Side-chain swaps in a nanobody against a DUF309 protein

The target was an archaeal DUF309 domain-containing protein: MNNLARYLVRLENKQKYTPKDASSFAKQVREVLGAKEAIGHLRISSRAVEFDLFAENSPALNKSKAALEKNFARIITLKLLDKAPVPGDRLEILKEGISLFNEERFWECHEVLEQIWHPAEGEERDIIQGLILTAAAFVHAQRNRTERSIAMLKKAKQKLGTRASYQGIDLNTVRKNIDAIIDSSLPAPFQVKL

The starting nanobody, numbered sequentially like the target: QVQLQESGGGLVQPGGSLRLSCAASGRTISGDSMSWFRQAPGKEREFVAVANPLGGRTFYADSVQGRFTVSRDDAKNTVYLQMNSLKPEDTAVYYCAIHISEDLDDPSYYWGQGTQVTVSA

A model of the two together, with the target as the first chain:
């Protein structure tokens, strides 16, 4: 059994890397860390270079932190993801997901919203799935997968249906932004008012 | 290919307890959502509980809230459902399900074969 702890790492993106750099950047990080499976899901936004980091213990984590900061950029987020599950409030989780979406932290947004998808039913389940697919489409964009991003936004719009709002979220605005992206073929991030 | 094996079902009297286990193989589950669903004869499969990945939250169907507890032991690659204060209405085949968060394109489940729970006097 693997005993690795999983961390979210966000490196400052002062050099303005773009999704086109994701594959090359990931290769460089793996070379510096010396373990090819030490990171996963590298994605790039205007704000950060983000990936999962796997570390066995605190010394290994600290070694990786030092190597990342020496060779690449300052770490602006380091978050342990391997905590025991706790009961939660669906509305609180929804708001957290939208906050992450507005920070262009789309991988985290997708994972957070999936938590509330499992118990959801009917139209609510479809709306939550539509929001998840919207975030996942931007993950694809951050991984330089523009065609998949657009295809996924089309699916997301279908799931979002026609309701004006859900739990304070303006779905009309979400659909309008999705339409603009589909028309332009440019998955530009947008803000969702809470 | 991930495979899920449920165990721990059986016959129990009302008010009794059972603990279901779901052992996963072919994949380390620490990053995945692990759920329990159940299906009574003639009914649709319904959600029971979810243990989201570490750092995430648990949720329960209203009908089992306060009586059932979902937990996971990622070191053993196993998820559990502790069922207390069992009622005849809890009689069903219980299924373990995994949602792989890495599959961005199609949120769906892989299912176990199920284990029977019968609550009867």
């Amino acid at each position: 059994m693997n005993n690795l702890a999983r961390y979210l790492v966000r490196l400052e993106n002062k050099q303005k890397y773009t999704p086109k750099d994701a594959s090359s950047f990931a290769k460089q990080v793996r070379e510096v860390l010396g373990a090819k499976e030490a990171i996963g899901h590298l994605r790039i936004s205007s704000r950060a270079v983000e990936f999962d980091l796997f570390a066995e213990n605190s010394p290994a984590l600290n070694k990786s932190k030092a190597a990342l900061e020496k060779n690449f950029a300052r770490i602006i987020t380091l978050k342990l993801l391997d905590k025991a599950p706790v009961p939660g409030d669906r509305l609180e989780i929804l708001k957290e997901g939208i906050s992450l979406f507005n920070e262009e932290r789309f991988w985290e947004c997708h994972e957070v919203l999936e938590q509330i998808w499992h118990p959801a039913e009917g139209e609510e389940r479809d709306i939550i799935q539509g929001l998840i697919l919207t975030a996942a489409a931007f993950v694809h964009a951050q991984r330089n997968r523009t065609e998949r991003s657009i295809a996924m936004l089309k699916k997301a719009k279908q799931k979002l249906g026609t309701r004006a709002s859900y739990q304070g979220i303006d779905l009309n605005t979400v659909r309008k932004n999705i339409d603009a992206i589909i028309d332009s073929s440019l998955p530009a991030p947008f803000q969702v008012k809470l | 290919q991930v495979q899920l094996q449920e165990s721990g079902g059986g016959l129990v009297q009302p008010g009794g307890s059972l603990r279901l286990s779901c052992a996963a193989s072919g994949r380390t589950i620490s990053g995945d959502s692990m759920s329990w669903f159940r299906q009574a004869p003639g009914k649709e499969r319904e959600f029971v509980a979810v243990a989201n990945p570490l750092g995430g939250r648990t949720f329960y169907a209203d009908s089992v809230q306060g009586r059932f507890t979902v937990s996971r032991d990622d070191a053993k690659n196993t998820v559990y459902l502790q069922m207390n204060s069992l009622k005849p209405e809890d009689t069903a085949v219980y299924y373990c399900a995994i949602h792989i968060s890495e599959d961005l394109d199609d949120p769906s489940y892989y299912w176990g074969q199920g284990t029977q729970v019968t609550v009867s006097a």

All structures and binding outcomes here were predicted by computation, not measured.

1. N52D changed the binder's Asn52 in CDR2, which lay against the target's Gln115 and hydrogen-bonded to its backbone. Computed against the starting design, the swap was strongly negative for binding. No reliable placement emerged, perhaps because aspartate cannot donate that hydrogen bond and brings charge to an acidic helix.

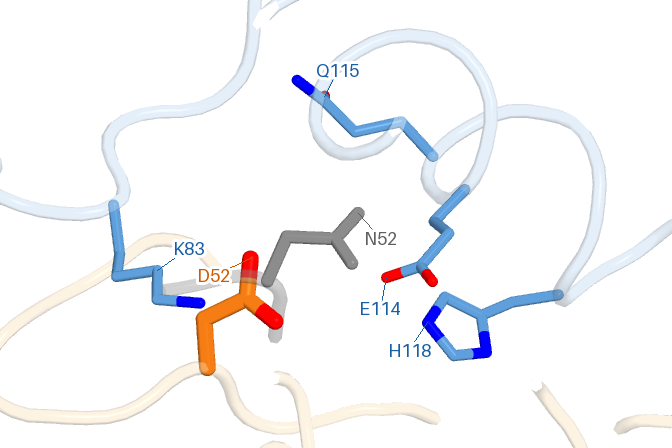
N52D near the target's Glu114, Gln115 and His118, with the old side chain gray, the new one orange and target residues blue. Each close-up shows one of several predicted models, with close polar atoms joined by dashes; the text goes by what most predictions agree on, which may be fewer bonds.

2. D105E lengthened CDR3's Asp105, which hydrogen-bonded to the target's His140 and touched Met152. All told, the variant was predicted to bind about as well as the start, which was retained. Glu105 formed a salt bridge with the target's Arg148 instead, apparently an even trade.

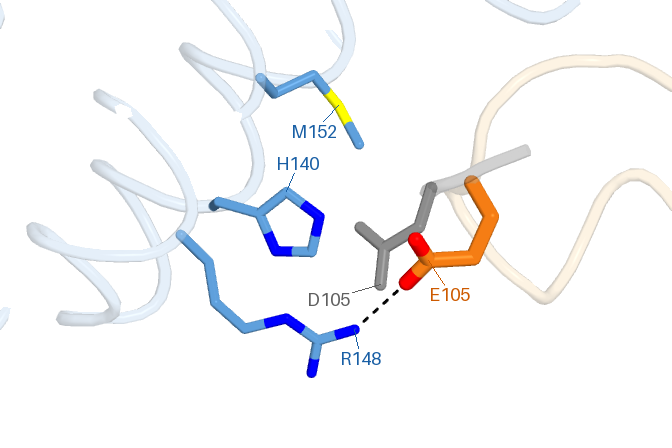
D105E with the target's His140, Arg148 and Met152.

3. V50T altered CDR2's Val50, which rested on the target's His118. Once it was made, the modelled interaction was severely undermined. The complex had no dependable arrangement. Threonine is nearly valine's shape, so a hydroxyl in a nonpolar contact was the probable cost.

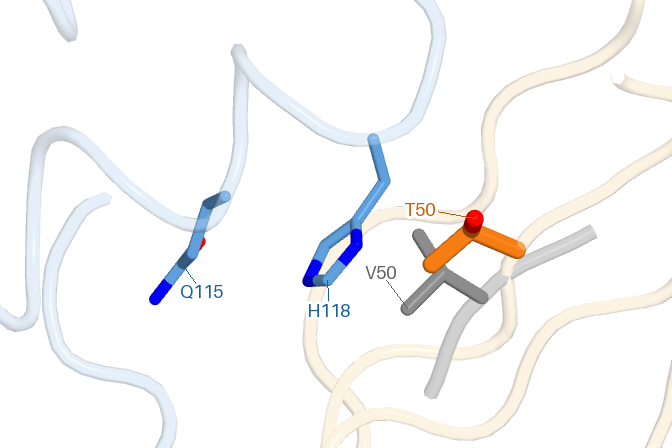
V50T with the target's Gln115 and His118.

4. R57N, F59L, H99S and S101Q came together. In CDR2, Arg57 and Phe59 covered the target around Ile93 and Gln115, while CDR3's His99 and Ser101 hydrogen-bonded to its Glu114. Against the start, the set likely lost heavily on binding. Its position on the target was uncertain, and no single swap could be blamed.

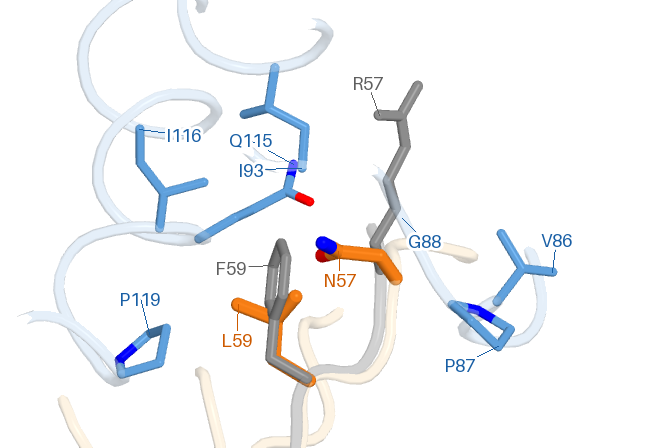
R57N and F59L near the target's Pro87, Ile93, Gln115 and Pro119.

5. L54G removed a CDR2 side chain that only grazed the target's Leu81, Asp82 and Lys83. The computed effect on binding was essentially flat, and leucine stayed. Gly54 still brushed the latter two, suggesting that the side chain contributed little in this arrangement.

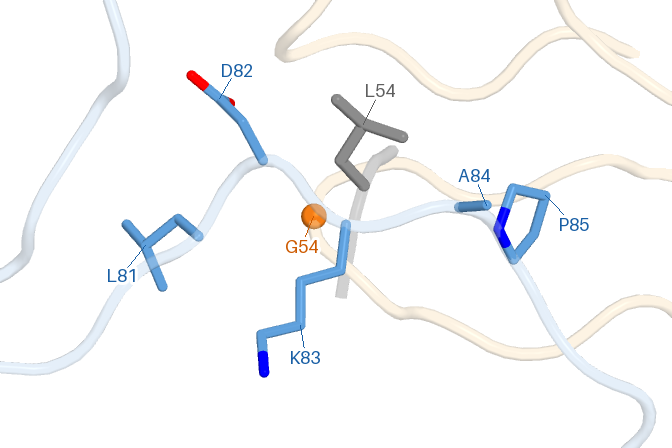
L54G beside the target's Leu81 through Pro85.

6. F59P replaced the CDR2 ring that lay against the target's Arg90, Ile93, Gln115, Ile116 and Pro119. The variant was predicted to bind more strongly and became the best design so far. Pro59 kept those contacts except Pro119. The binder shifted, bringing its Val50 to Gln115 and its Ser30 into a hydrogen bond with Asp82, while some other contacts lapsed. A compact, rigid residue may have allowed better seating.

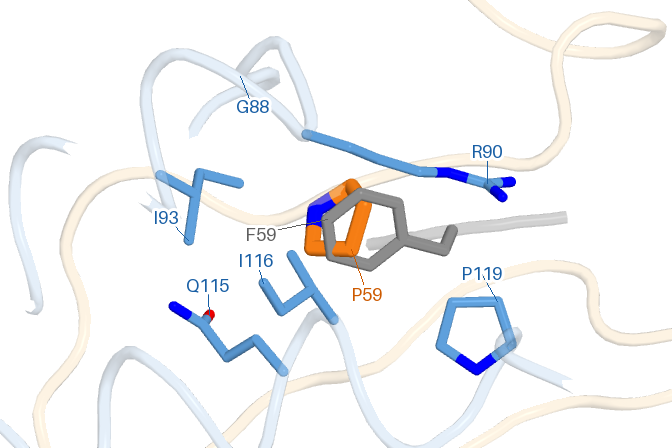
F59P with the target's Arg90, Ile93, Gln115 and Ile116.

7. R57I, S101Y, D103W and D106Y were combined. The binder's Arg57 and Asp103 had salt bridges to the target's Glu96 and Arg148 respectively, whereas Ser101 touched lightly and Asp106 had no lasting contact. With these swaps, the modelled interaction was far weaker than in the F59P design. No credible complex was found, and lost charge pairing or added bulk could have been responsible.

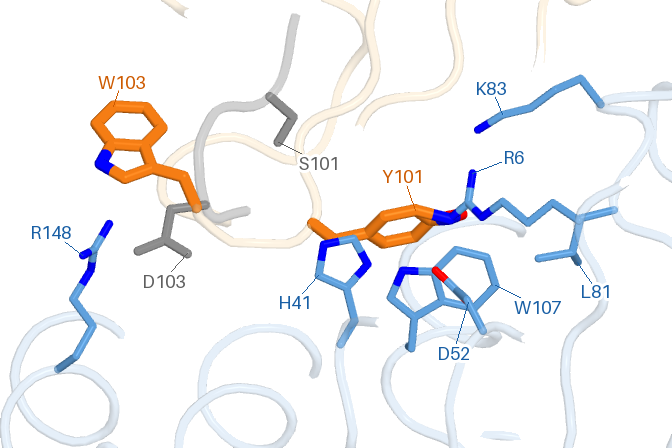
D103W and S101Y near the target's Arg6, His41, Trp107 and Arg148.

8. H99R, I100L, L104I and P107M all fell in CDR3. His99 and Leu104 only skimmed the target, Ile100 had no persistent contact, and Pro107 lay on the target's Trp117. Against the best design so far, the set likely won on binding, and all four were carried forward. Arg99 formed a salt bridge with Glu114, while Leu100 remained unengaged. Ile104 settled against His110, Ala136, Val139 and His140, and Met107 reached Glu114, Trp117, Gln129 and Ile132. Charge pairing and fuller packing plausibly helped, though no swap was isolated.

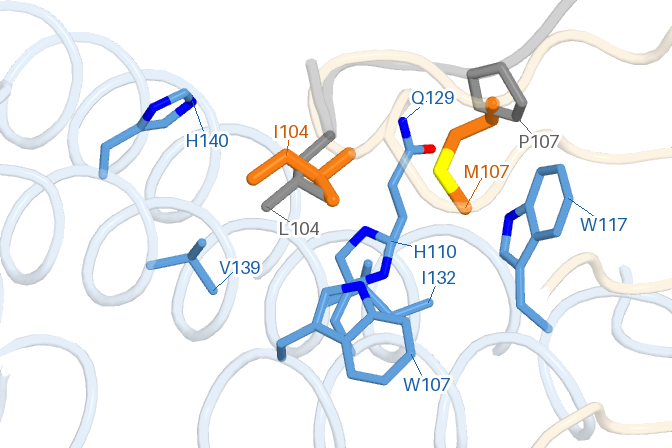
L104I and P107M with the target's His110, Trp117, Ile132 and Val139.

9. G31V added a side chain to CDR1's Gly31, whose backbone hydrogen-bonded to that of the target's Leu81. Computed against design 8, it was sharply negative for binding. The binder moved, the bond disappeared, and Val31 merely brushed the target's Arg6 and Asp82. A branched nonpolar group probably offered these charged residues nothing in return.

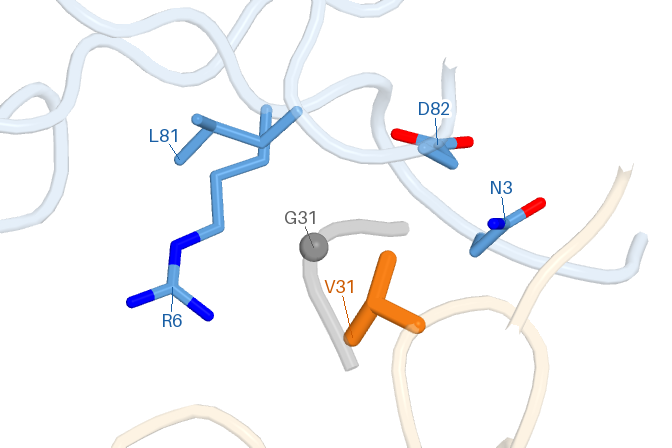
G31V near the target's Arg6, Leu81 and Asp82.

10. Y109F removed the hydroxyl from CDR3's Tyr109, which lay against the target's Trp117 and His118 and hydrogen-bonded to the latter. All told, the variant was predicted to bind more weakly. Phe109 kept only nonpolar contact with His118, so the hydroxyl probably both bonded to the target and positioned the ring.

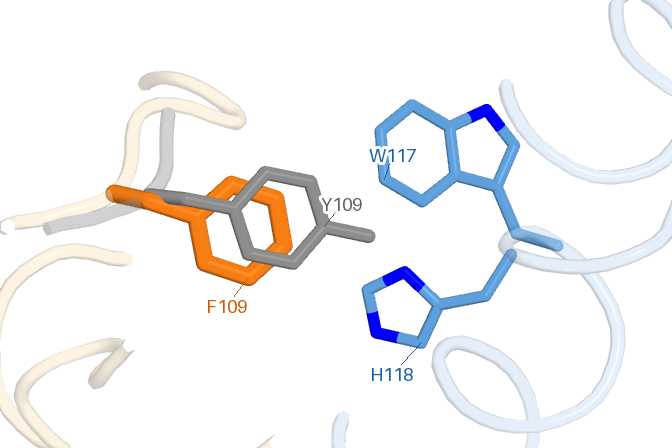
Y109F with the target's Trp117 and His118.

11. P53G, S101R, D105F and M107W were made together. The binder's Pro53 had a backbone bond to the target's Asp82, Ser101 bonded to Arg6, Asp105 paired with Arg148, and Met107 lay by Trp117. Once they were replaced, the modelled interaction was badly undermined. No trustworthy placement remained. Repulsion from Arg6, a lost salt bridge and crowding were all possible causes.

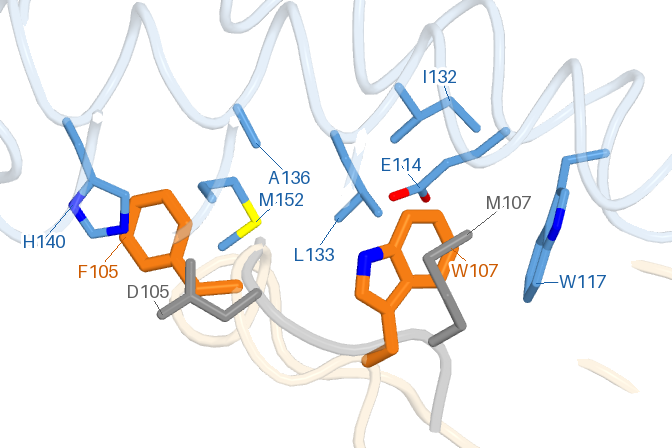
M107W and D105F near the target's Trp117, Ile132, His140 and Met152.

12. S33D changed CDR1's Ser33, which made only glancing contact with the target's His118. Against the best design so far, it likely lost on binding by a wide margin. The binder could not be placed with confidence, possibly because the new carboxylate approached the target's Glu114.

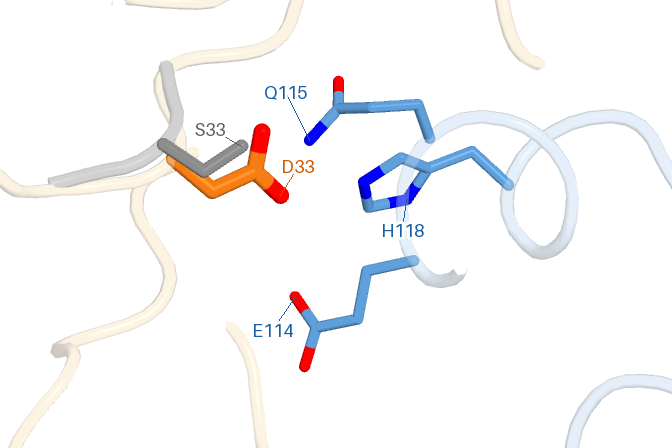
S33D near the target's Glu114, Gln115 and His118.

13. R57G stripped the side chain from CDR2's Arg57, which lay along the target's Gly88 and Ile93. The computed result was strongly negative for binding. Gly57 held no stable contact, and the binder's Val50, Pro59 and Tyr60 also lost contacts, suggesting that arginine had braced this region.

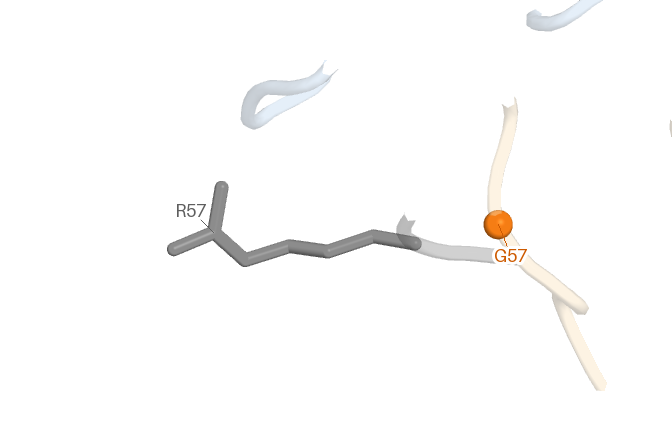
R57G, with no target residue near enough to be drawn.

14. P53N, G56M, R57W and M107L were combined. The binder's Pro53 and Gly56 made backbone bonds to the target's Asp82 and Val86 respectively, Arg57 touched Gly88 and Ile93, and Met107 lay by Trp117. The variant was predicted to bind more weakly than design 8. In a shifted complex, Asn53 bonded to Glu111, Met56 met Pro85, Trp57 spread from Ile93 to Pro119, and Leu107 kept methionine's partners. The added packing may not have repaid the backbone bonds lost in CDR1 and CDR2.

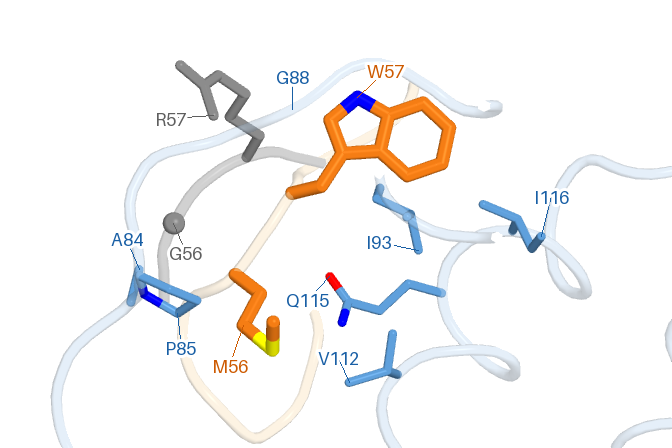
R57W and G56M near the target's Pro85, Ile93, Gln115 and Ile116.

15. I29N altered CDR1's Ile29, which had no sustained target contact. Once it was made, the modelled interaction was greatly weakened. Asn29 did not engage the target either, but the binder's Ser30 and Gly31 lost their bonds to Arg6 and Leu81. Isoleucine may have supported the loop from within.

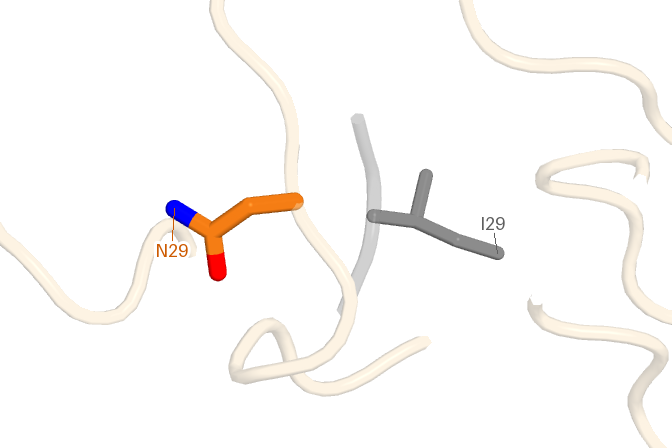
I29N, with no target residue within drawing range.

16. G31D placed a carboxylate at CDR1's Gly31, whose backbone bonded to the target's Leu81. Against the best design so far, it likely won on binding and was kept. Asp31 formed a salt bridge with the target's Arg6 and a hydrogen bond with His41, and the binder's Arg27 no longer sat close to Arg6. Given valine's result, charge complementarity probably mattered more than simply having a side chain.

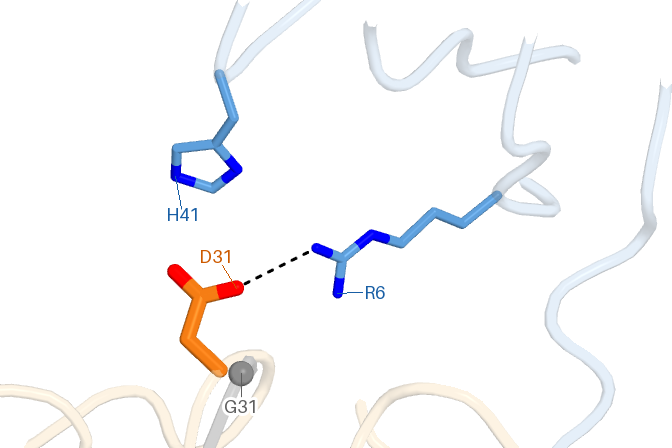
G31D with the target's Arg6 and His41.

Design 16 was the best overall, combining G31D, F59P, H99R, I100L, L104I and P107M. Its interface was modelled with confidence, and it was predicted to bind far better than the start: QVQLQESGGGLVQPGGSLRLSCAASGRTISDDSMSWFRQAPGKEREFVAVANPLGGRTPYADSVQGRFTVSRDDAKNTVYLQMNSLKPEDTAVYYCAIRLSEDIDDMSYYWGQGTQVTVSA

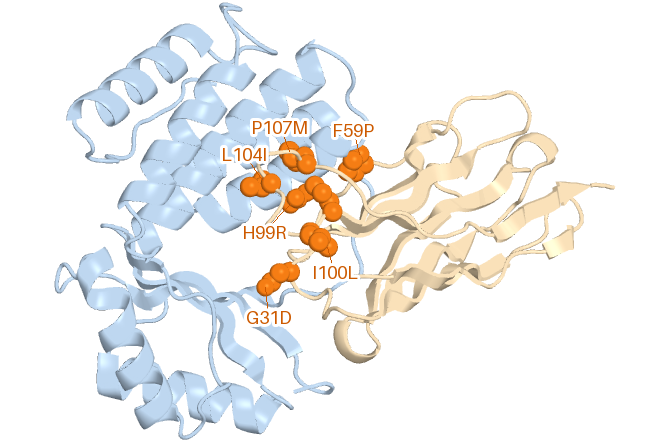
The final complex, with the target pale blue, the binder pale orange and side chains that differ from the start as orange spheres.

The predictions favored a binder centered on the target's helix from Glu111 to His118. Around Gln115 and His118, they preferred nonpolar Val50, neutral hydrogen-bonding Ser33 and Asn52, compact Pro59, and Tyr109 with its hydroxyl. Binder position 57 seemed to need a long side chain, with arginine finally pairing with the target's Glu92, while position 31 favored an acid facing Arg6. In CDR3, the preferred combination set Arg99 against Glu114 and nonpolar Ile104 and Met107 near Ile132, although their separate contributions were unresolved. Either acid was tolerated at position 105 in the starting design.

The predictions disfavored acids at binder positions 33 and 52, polar replacements for Ile29 and Val50, valine at 31 and glycine at 57. Every combination that introduced tryptophan also fared worse, although tryptophan was never tested alone.